The target is a DNA-binding transcriptional regulator from Haloferax, or possibly one domain of it. The site of interest combines a helical surface with a neighbouring strand and holds both hydrophobic and charged residues.

Here is the target: MDGRASSDELLDILGDTESRALLVALRRESRTAKELGETLDLSLPTVYRRLDRLCECGLVSSATEVRDDGTHRRRYDCDFDETVVSLSTEGFRTEVRSTPTLSSERAETGTD

And here is our starting minibinder, 71 residues long: SRREALLELARRIIEKDPNAEVEESSEAFSAARADVDFPVVFRYPKYKYYLFIYLNSKGEINIRLIPEEER

A model of the two together, with the target as the first chain:
């Protein structure tokens, strides 16, 4: 019962198509829920529910942005780039890792 | 074996999402990570990304989400 997502919970979220789409959109830059809903054509309640679970699992982080007019809005950012899974006597163990963006890289010739 | 664990993990991910709209992994989509062992790749054209599940050089199972524009 620690604050980290269990392996089963993480796998459930990664099995959700819309949750994965949110992660991909956030890998490139932080976004608000409104921007994500517009990009993915999802209702705001749907987006918020997914983001809440992603934050609980440690795949997404959020910060409150104070705008020039004093209003607040949350921006979300993706810390997830890959998940390392290993076997143990208690089942799968997961570890979330952040790596540099892959958008600027491409496959090189050979076996890279 | 680690291959069996990887396939079980891939199955769990897909079975837990009944709305998965992907091509199941095939060798045709494995080229993006040629330095990895036994990759499983799913394509999601609606949201323009791939789901990669593979064994890295340390024998660990990795899960990555790759936007299509990066290949």
């Amino acid at each position: 019962m620690d604050g980290r997502a269990s392996s089963d919970e993480l796998l459930d979220i990664l099995g959700d198509t819309e949750s994965r789409a949110l992660l991909v959109a956030l890998r490139r830059e932080s976004r608000t829920a409104k921007e994500l809903g517009e990009t993915l054509d999802l209702s705001l309640p749907t987006v918020y529910r997914r983001l809440d679970r992603l934050c609980e699992c440690g795949l997404v982080s959020s910060a409150t942005e104070v705008r020039d007019d004093g209003t607040h809005r949350r921006r979300y950012d993706c810390d997830f780039d890959e998940t390392v899974v290993s076997l143990s006597t208690e089942g799968f163990r997961t570890e979330v890792r952040s790596t540099p963006t892959l958008s600027s890289e491409r496959a090189e010739t050979g076996t890279d | 074996s680690r291959r069996e664990a990887l396939l079980e993990l891939a199955r769990r991910i897909i079975e837990k999402d009944p709305n998965a709209e992907v091509e199941e992994s095939s060798e045709a989509f494995s080229a993006a990570r040629a330095d990895v062992d036994f990759p499983v790749v799913f394509r999601y054209p609606k949201y323009k990304y791939y789901l990669f599940i593979y064994l890295n050089s340390k024998g660990e199972i990795n899960i990555r989400l790759i936007p299509e524009e990066e290949r």

All structures and outcomes here are computed predictions, with no affinity measurements behind them. The starting binder has no reliable placement on the target. Each new design is made from the best so far, the working design, and compared with it; changes always refer to the binder.

What is the predicted effect of L65E on binding? Negative. A hydrophobic leucine in the binder's third strand becomes a charged glutamate, but neither version docks convincingly, so there are no contacts to explain the loss.

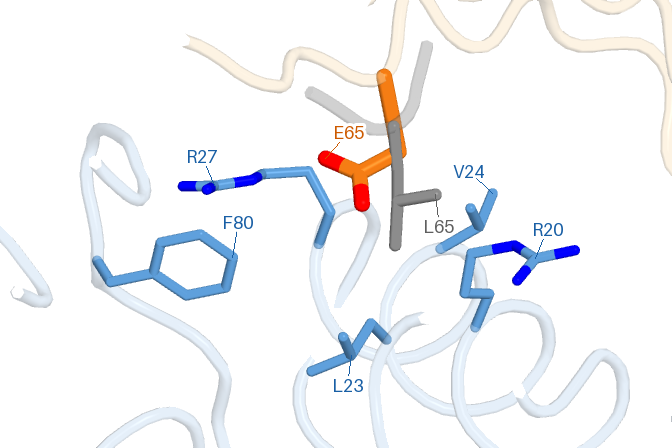
L65E near target R20, L23, V24 and F80, with the old side chain gray, the new one orange and target residues blue. Only one of the repeated predictions is pictured each time, with dashes for its possible hydrogen bonds; the text goes by what most predictions agree on, which may be fewer bonds.

How does N62I affect recognition of the target? Predicted recognition improves. The binder now takes a definite position, with the new isoleucine on its third strand resting against target E82 and V84. Isoleucine favors strands and probably suits the neighbouring valine better than polar asparagine does. This becomes the working design.

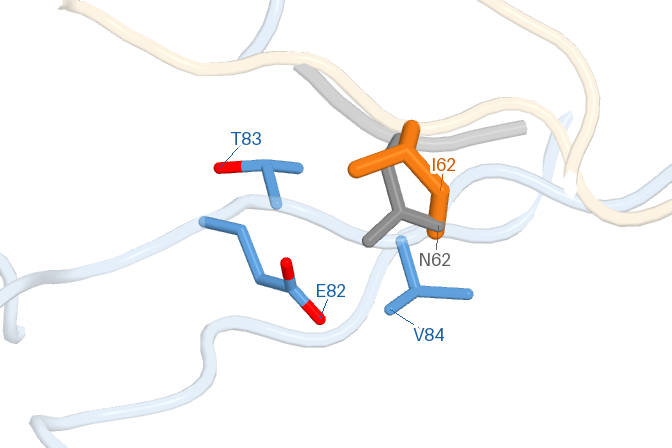
N62I beside target E82, T83 and V84.

Does binding get worse or better with I14L/I63K/R64K? Worse, the prediction says. Binder I14 has no lasting contact, but I63 lies against target V85 and R64 forms a salt bridge with target D81. Afterwards the binder has no dependable placement. Putting a charge against valine may be costly, though we cannot separate the changes.

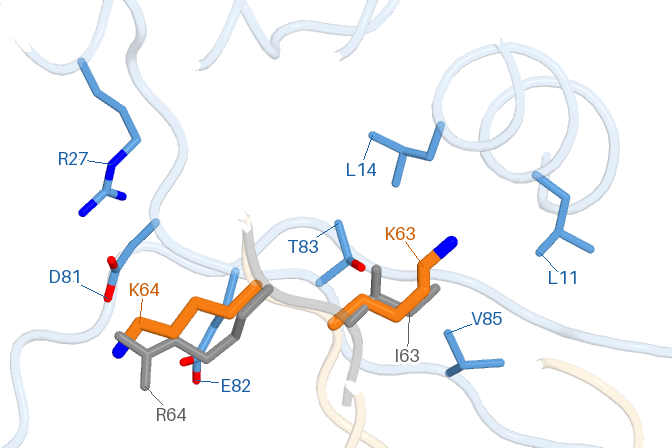
I63K and R64K near target R27, D81, E82, T83 and V85.

Say we build in L9I/Y44Q: gain, loss or no real change? A predicted gain. In the binder's first helix, I9 keeps leucine's contacts with target V85 and F92 but leaves L11. On its first strand, Q44 only grazes target T17, where tyrosine touches T17 and hydrogen-bonds to R20. Elsewhere, some contacts vanish while the binder's backbone gains hydrogen bonds to target R20 and R28, so the benefit may lie in a resettled interface. We keep both changes.

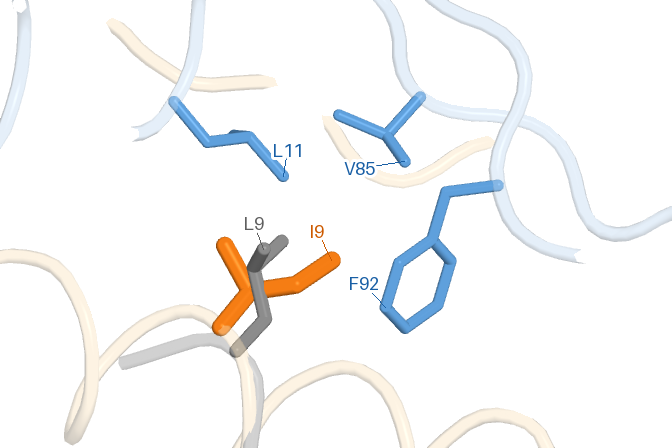
L9I beside target L11, V85 and F92.

What should we expect from R12K/I61V/L65Y relative to the working design? Greatly impaired binding, with no trustworthy docking. Beforehand, binder R12 pairs with target D8 and D12, I61 meets target V85, and L65 nestles among target R20, L23, V24 and F80. That largely hydrophobic patch may suit leucine better than tyrosine or the earlier glutamate, although the other changes could share the blame.

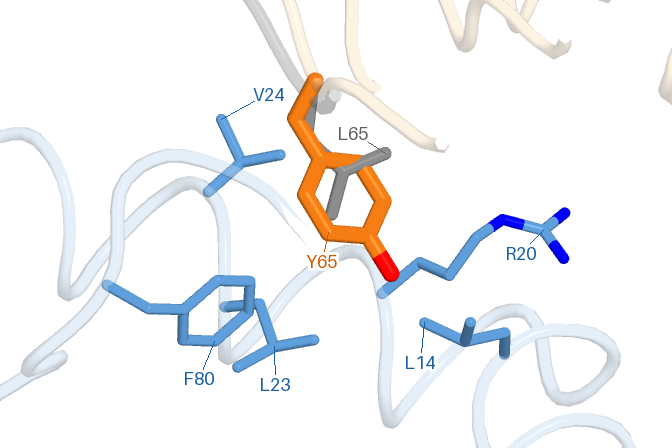
L65Y among target L14, R20, L23, V24 and F80.

Is I13F/N19D worth synthesizing for tighter binding? Probably not; predicted binding looks unchanged. In the first helix, F13 adds target L11 to isoleucine's contacts with L14 and G15, but loses a backbone hydrogen bond to target R20. Binder R12 also releases target D8, so gains and losses may cancel. Loop position 19 has no stable contact either way, and neither change is kept.

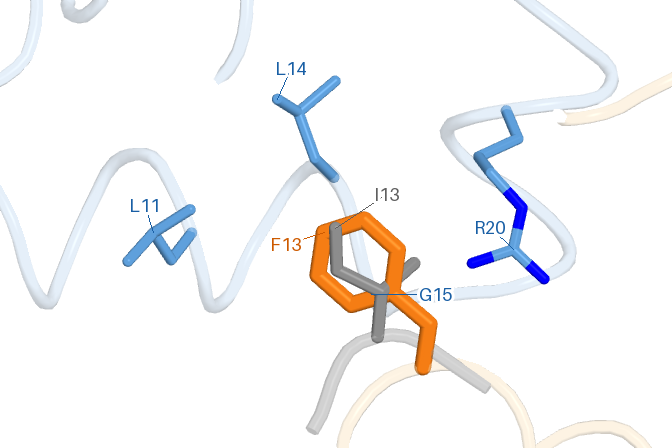
I13F near target L11, L14, G15 and R20.

What is the computed effect of A32R? Neutral. Neither alanine nor arginine engages the target from this spot in the binder's second helix, and the working design stands.

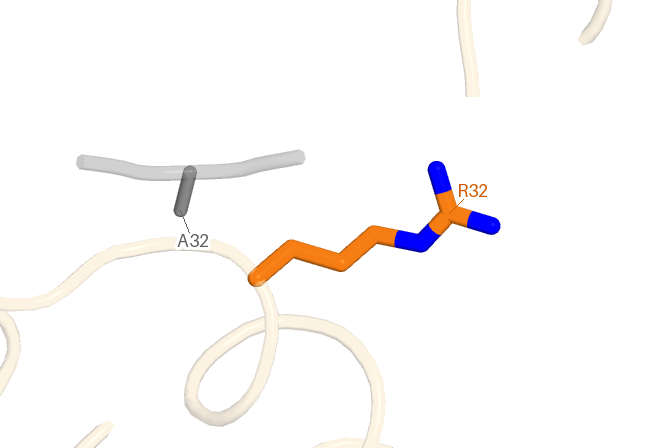
A32R, with the old binder laid onto the new pose and no target residue close enough to draw.

What does I13F/S26V/R43Y do to recognition? It improves in the model. Binder F13 again covers target L11, L14 and G15, while positions 26, in the second helix, and 43, in the first strand, make no lasting contact before or after. Binder R12 loses its bridge to target D12. Since I13F brings no gain alongside N19D, the contacts do not explain this result. All three changes go forward.

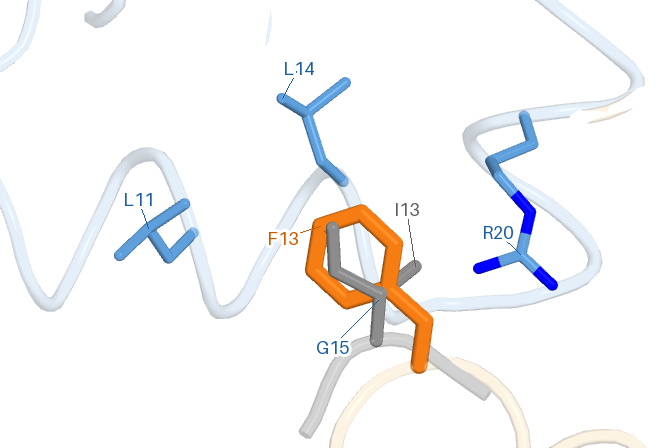
I13F with target L11, L14, G15 and R20 around it.

Can you tell me whether Y49K/R64Y binds better or worse? Far worse, by prediction. On the second strand, binder Y49 hydrogen-bonds to target R20 and leans on V24, while binder R64 bridges to target D81 and E82. With the ring gone from one position and the charge from the other, no convincing complex emerges. Either loss could be responsible.

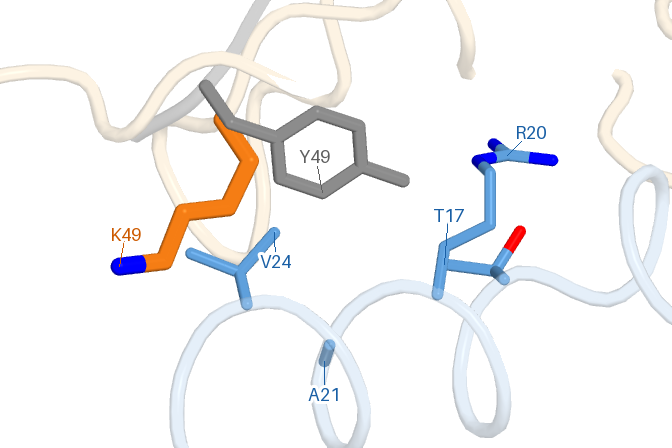
Y49K near target T17, R20, A21 and V24.

Suppose we introduce S25G/V41A/E69D: do we gain or lose? A loss is predicted. Binder positions 25 and 41 stay off the interface, and loop residue D69 preserves glutamate's salt bridge to target R28. Contacts are even added elsewhere, so they offer no explanation. Glycine in a loop or alanine in a strand might loosen the binder's own fold.

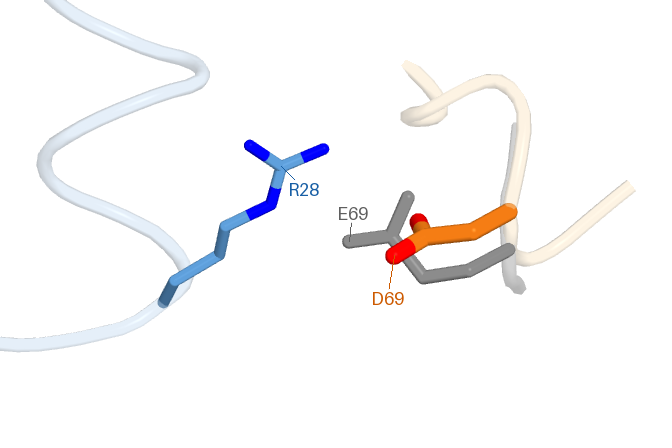
E69D beside target R28.

How is R12H/I63S/E68W expected to compare with the working design? Binding is likely impaired. Histidine trades arginine's salt bridge to target D8 for contact with L11. Binder S63 retains the backbone hydrogen bond to target T83, and W68 loses glutamate's faint touch on target R28. Packing against target G15, F80 and F92 also slips, suggesting a poorer overall fit.

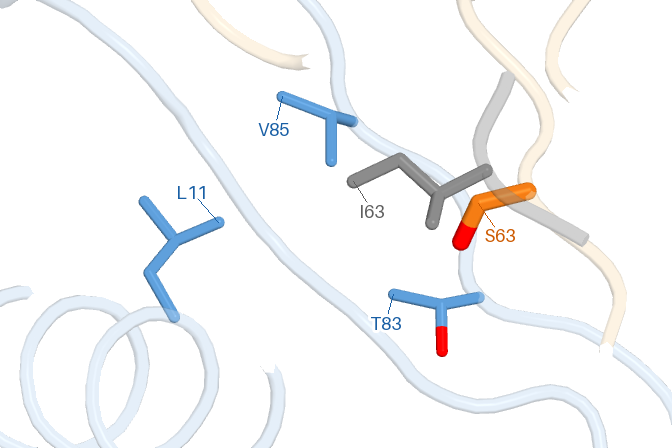
I63S near target L11, T83 and V85.

Would you make I61V/I63Y/R64G in search of tighter binding? No, it is predicted to bind far worse. Binder positions 61 and 63 still pair through the backbone with target V85 and T83, and the tyrosine even reaches target L14 and F80. Glycine, however, gives up the bridges to target D81 and E82 and supports strands poorly, which may outweigh those additions.

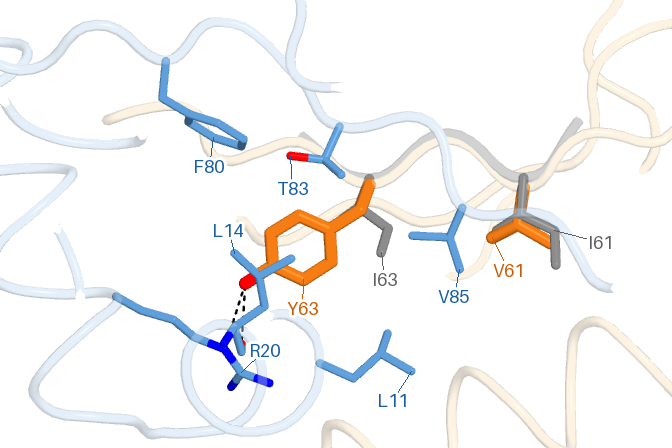
I63Y and I61V near target L14, F80, T83 and V85.

Which word describes the predicted effect of S30K? Neutral. This position in the second helix holds no steady contact as serine or lysine, so the added charge has no evident target partner. We leave it behind.

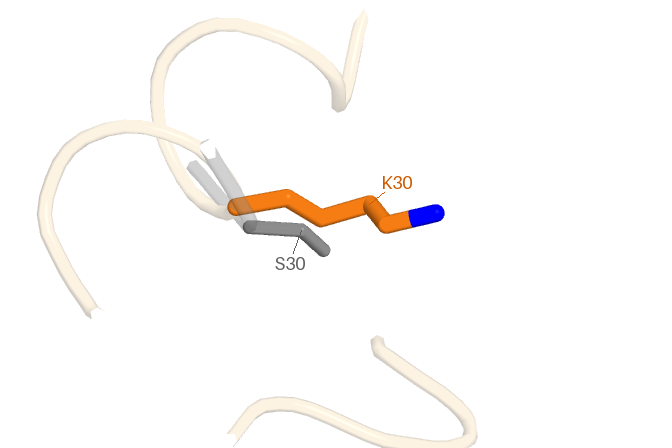
S30K, with no target residue near enough to be drawn.

How does recognition respond to L51I/I61V/I63A? It looks essentially the same in the model. On the second strand, I51 presses more closely than leucine on target R20. Binder V61 stops packing against target V85, and binder F13 loses target L11 and G15. The backbone bonds from positions 61 and 63 survive, perhaps explaining why smaller side chains are tolerated. The working design stays.

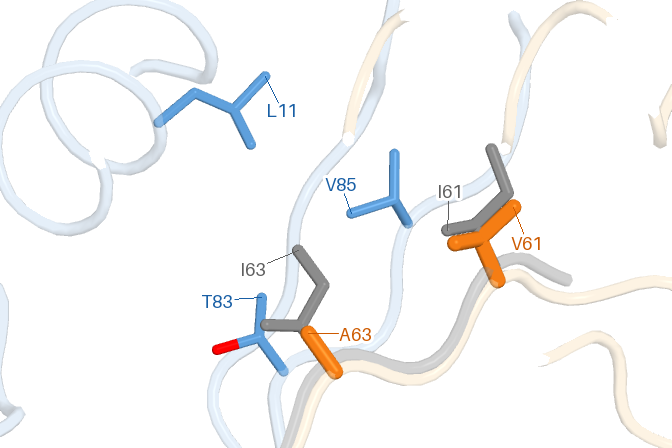
I63A and I61V near target L11, T83 and V85.

Is binding better or worse with R64W/E69D/E70M? Worse, as computed. Binder D69 still pairs with target R28, but tryptophan forfeits the salt bridges to target D81 and E82, and methionine forfeits the one to target R27. Both uncharged replacements merely brush the target, so lost charge pairing is a plausible cause.

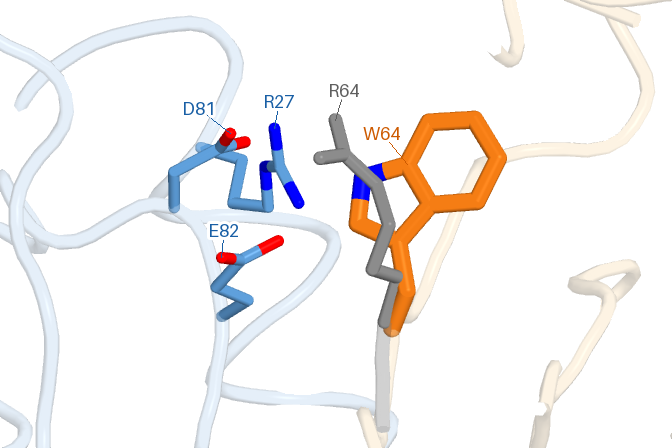
R64W beside target R27, D81 and E82.

Say we try F13I/K48G/I63K: gain, loss or neither? A large predicted loss. Binder I13 gives up the ring's hold on target L11, L14 and G15, although G48 keeps a backbone bond to target R28. The new lysine lies against hydrophobic target L14, and binder R64 loses target D81. Both designs containing I63K fare poorly, hinting that charge is unwelcome there, but neither isolates it.

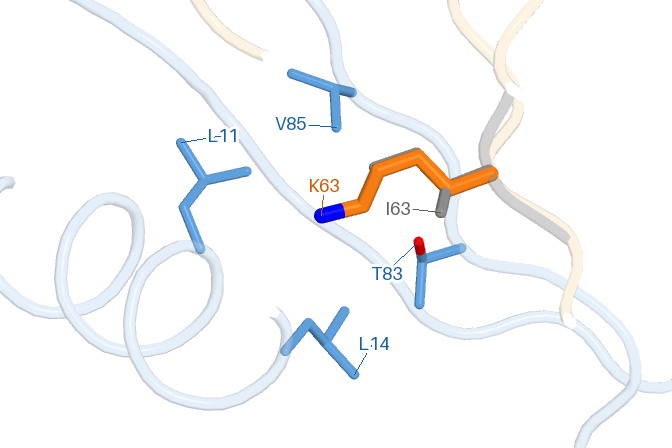
I63K near target L11, L14, T83 and V85.

What is the expected outcome of Y49W/I61F? Binding is likely much impaired. Tryptophan still covers target R20 and V24 but lacks tyrosine's hydrogen bond to R20. Phenylalanine keeps isoleucine's contacts with target V85, yet binder A5 loses target L87 and F92, and binder I9 loses target V85. The extra bulk may displace the first helix.

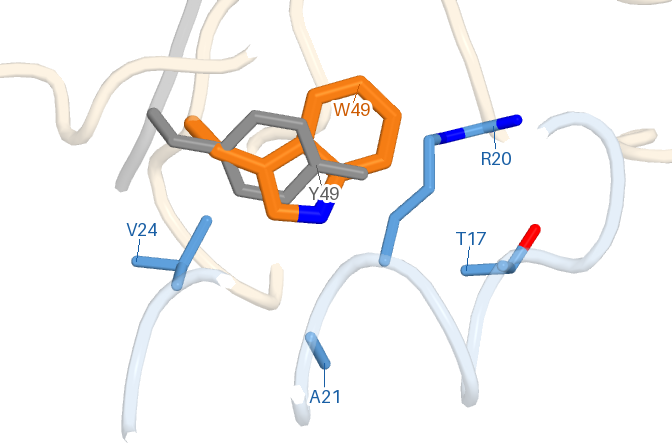
Y49W beside target T17, R20, A21 and V24.

Is D17Q/E60Q worth making for a tighter complex? No, it is expected to bind worse. In a binder loop, Q17 hydrogen-bonds to target T17 and touches R20, but cannot replace aspartate's salt bridge to that arginine. Binder position 60 rests on target V84 either way. Removing two negative charges may weaken the electrostatic match.

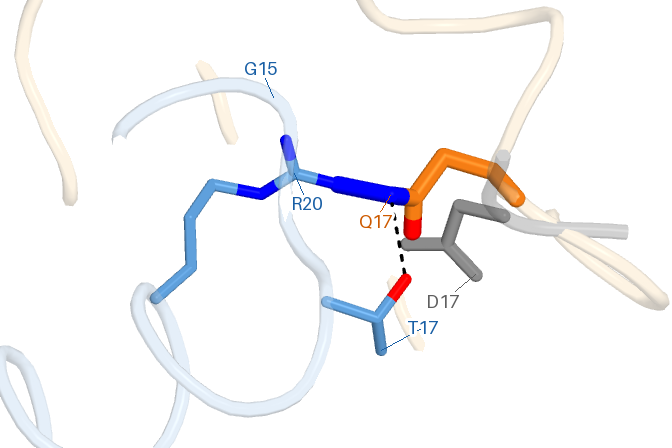
D17Q near target G15, T17 and R20.

What is the modelled effect of L51V/S57K/E69D? Positive. Binder V51 sits against target R20, which leucine only skims. Loop position 57 stays clear of the target, and D69 maintains the bridge to target R28. Binder K16, F42 and Q44 gain contacts with target D12, R20 and T17, respectively. This suggests a closer fit on the helical surface, though no single change can claim it. We keep all three.

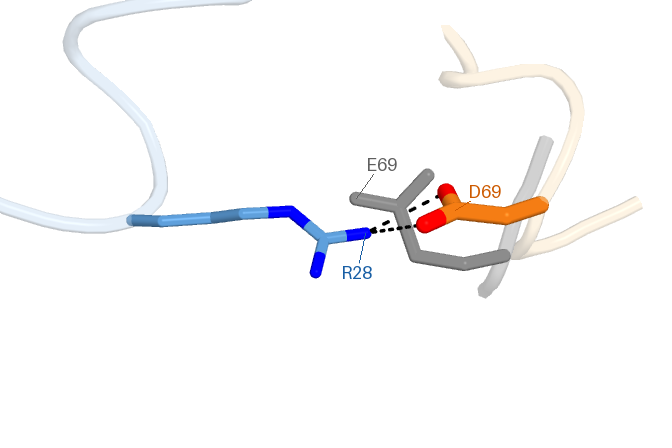
E69D next to target R28.

That design is the best overall, with a confidently modelled interface and far better predicted binding than the start. It carries L9I/I13F/S26V/R43Y/Y44Q/L51V/S57K/N62I/E69D.

Its sequence is: SRREALLEIARRFIEKDPNAEVEESVEAFSAARADVDFPVVFYQPKYKYYVFIYLNKKGEIIIRLIPEDER

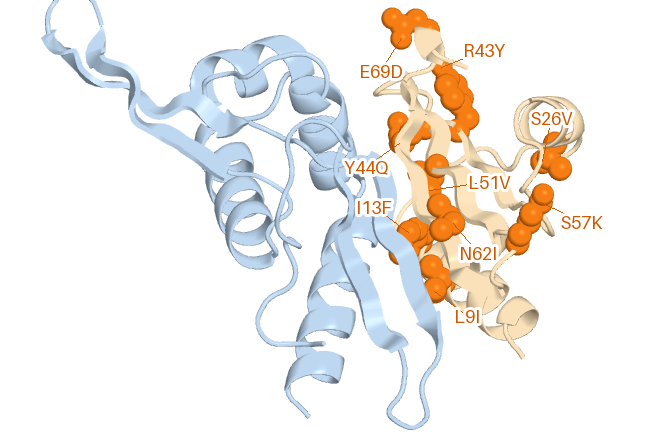
The final complex, with the target pale blue, the binder pale orange and side chains that differ from the start as orange spheres.

So what does this target want? The predictions favor a binder strand whose positions 61 and 63 pair through the backbone with target V85 and T83. Between them they favor a hydrophobic isoleucine at 62, the only change shown to help on its own. Binder A5, I9 and F13 supply a nonpolar helix face for target L11, L14, V85, L87 and F92. Binder Y47, Y49, V51 and L65 cover the helical surface around target R20, A21 and V24 with rings and aliphatic side chains, Y49 adding hydrogen bonds.

Around this core, the predictions favor complementary charges: positive at binder 16 and 64 for target D12 and D81, and negative at binder 17, 60, 69 and 70 for target R20, R97, R28 and R27. They caution against removing such charges, replacing binder Y49 or L65, enlarging position 61, or putting a polar or charged side chain at 63, although most of these warnings come from designs with several changes at once.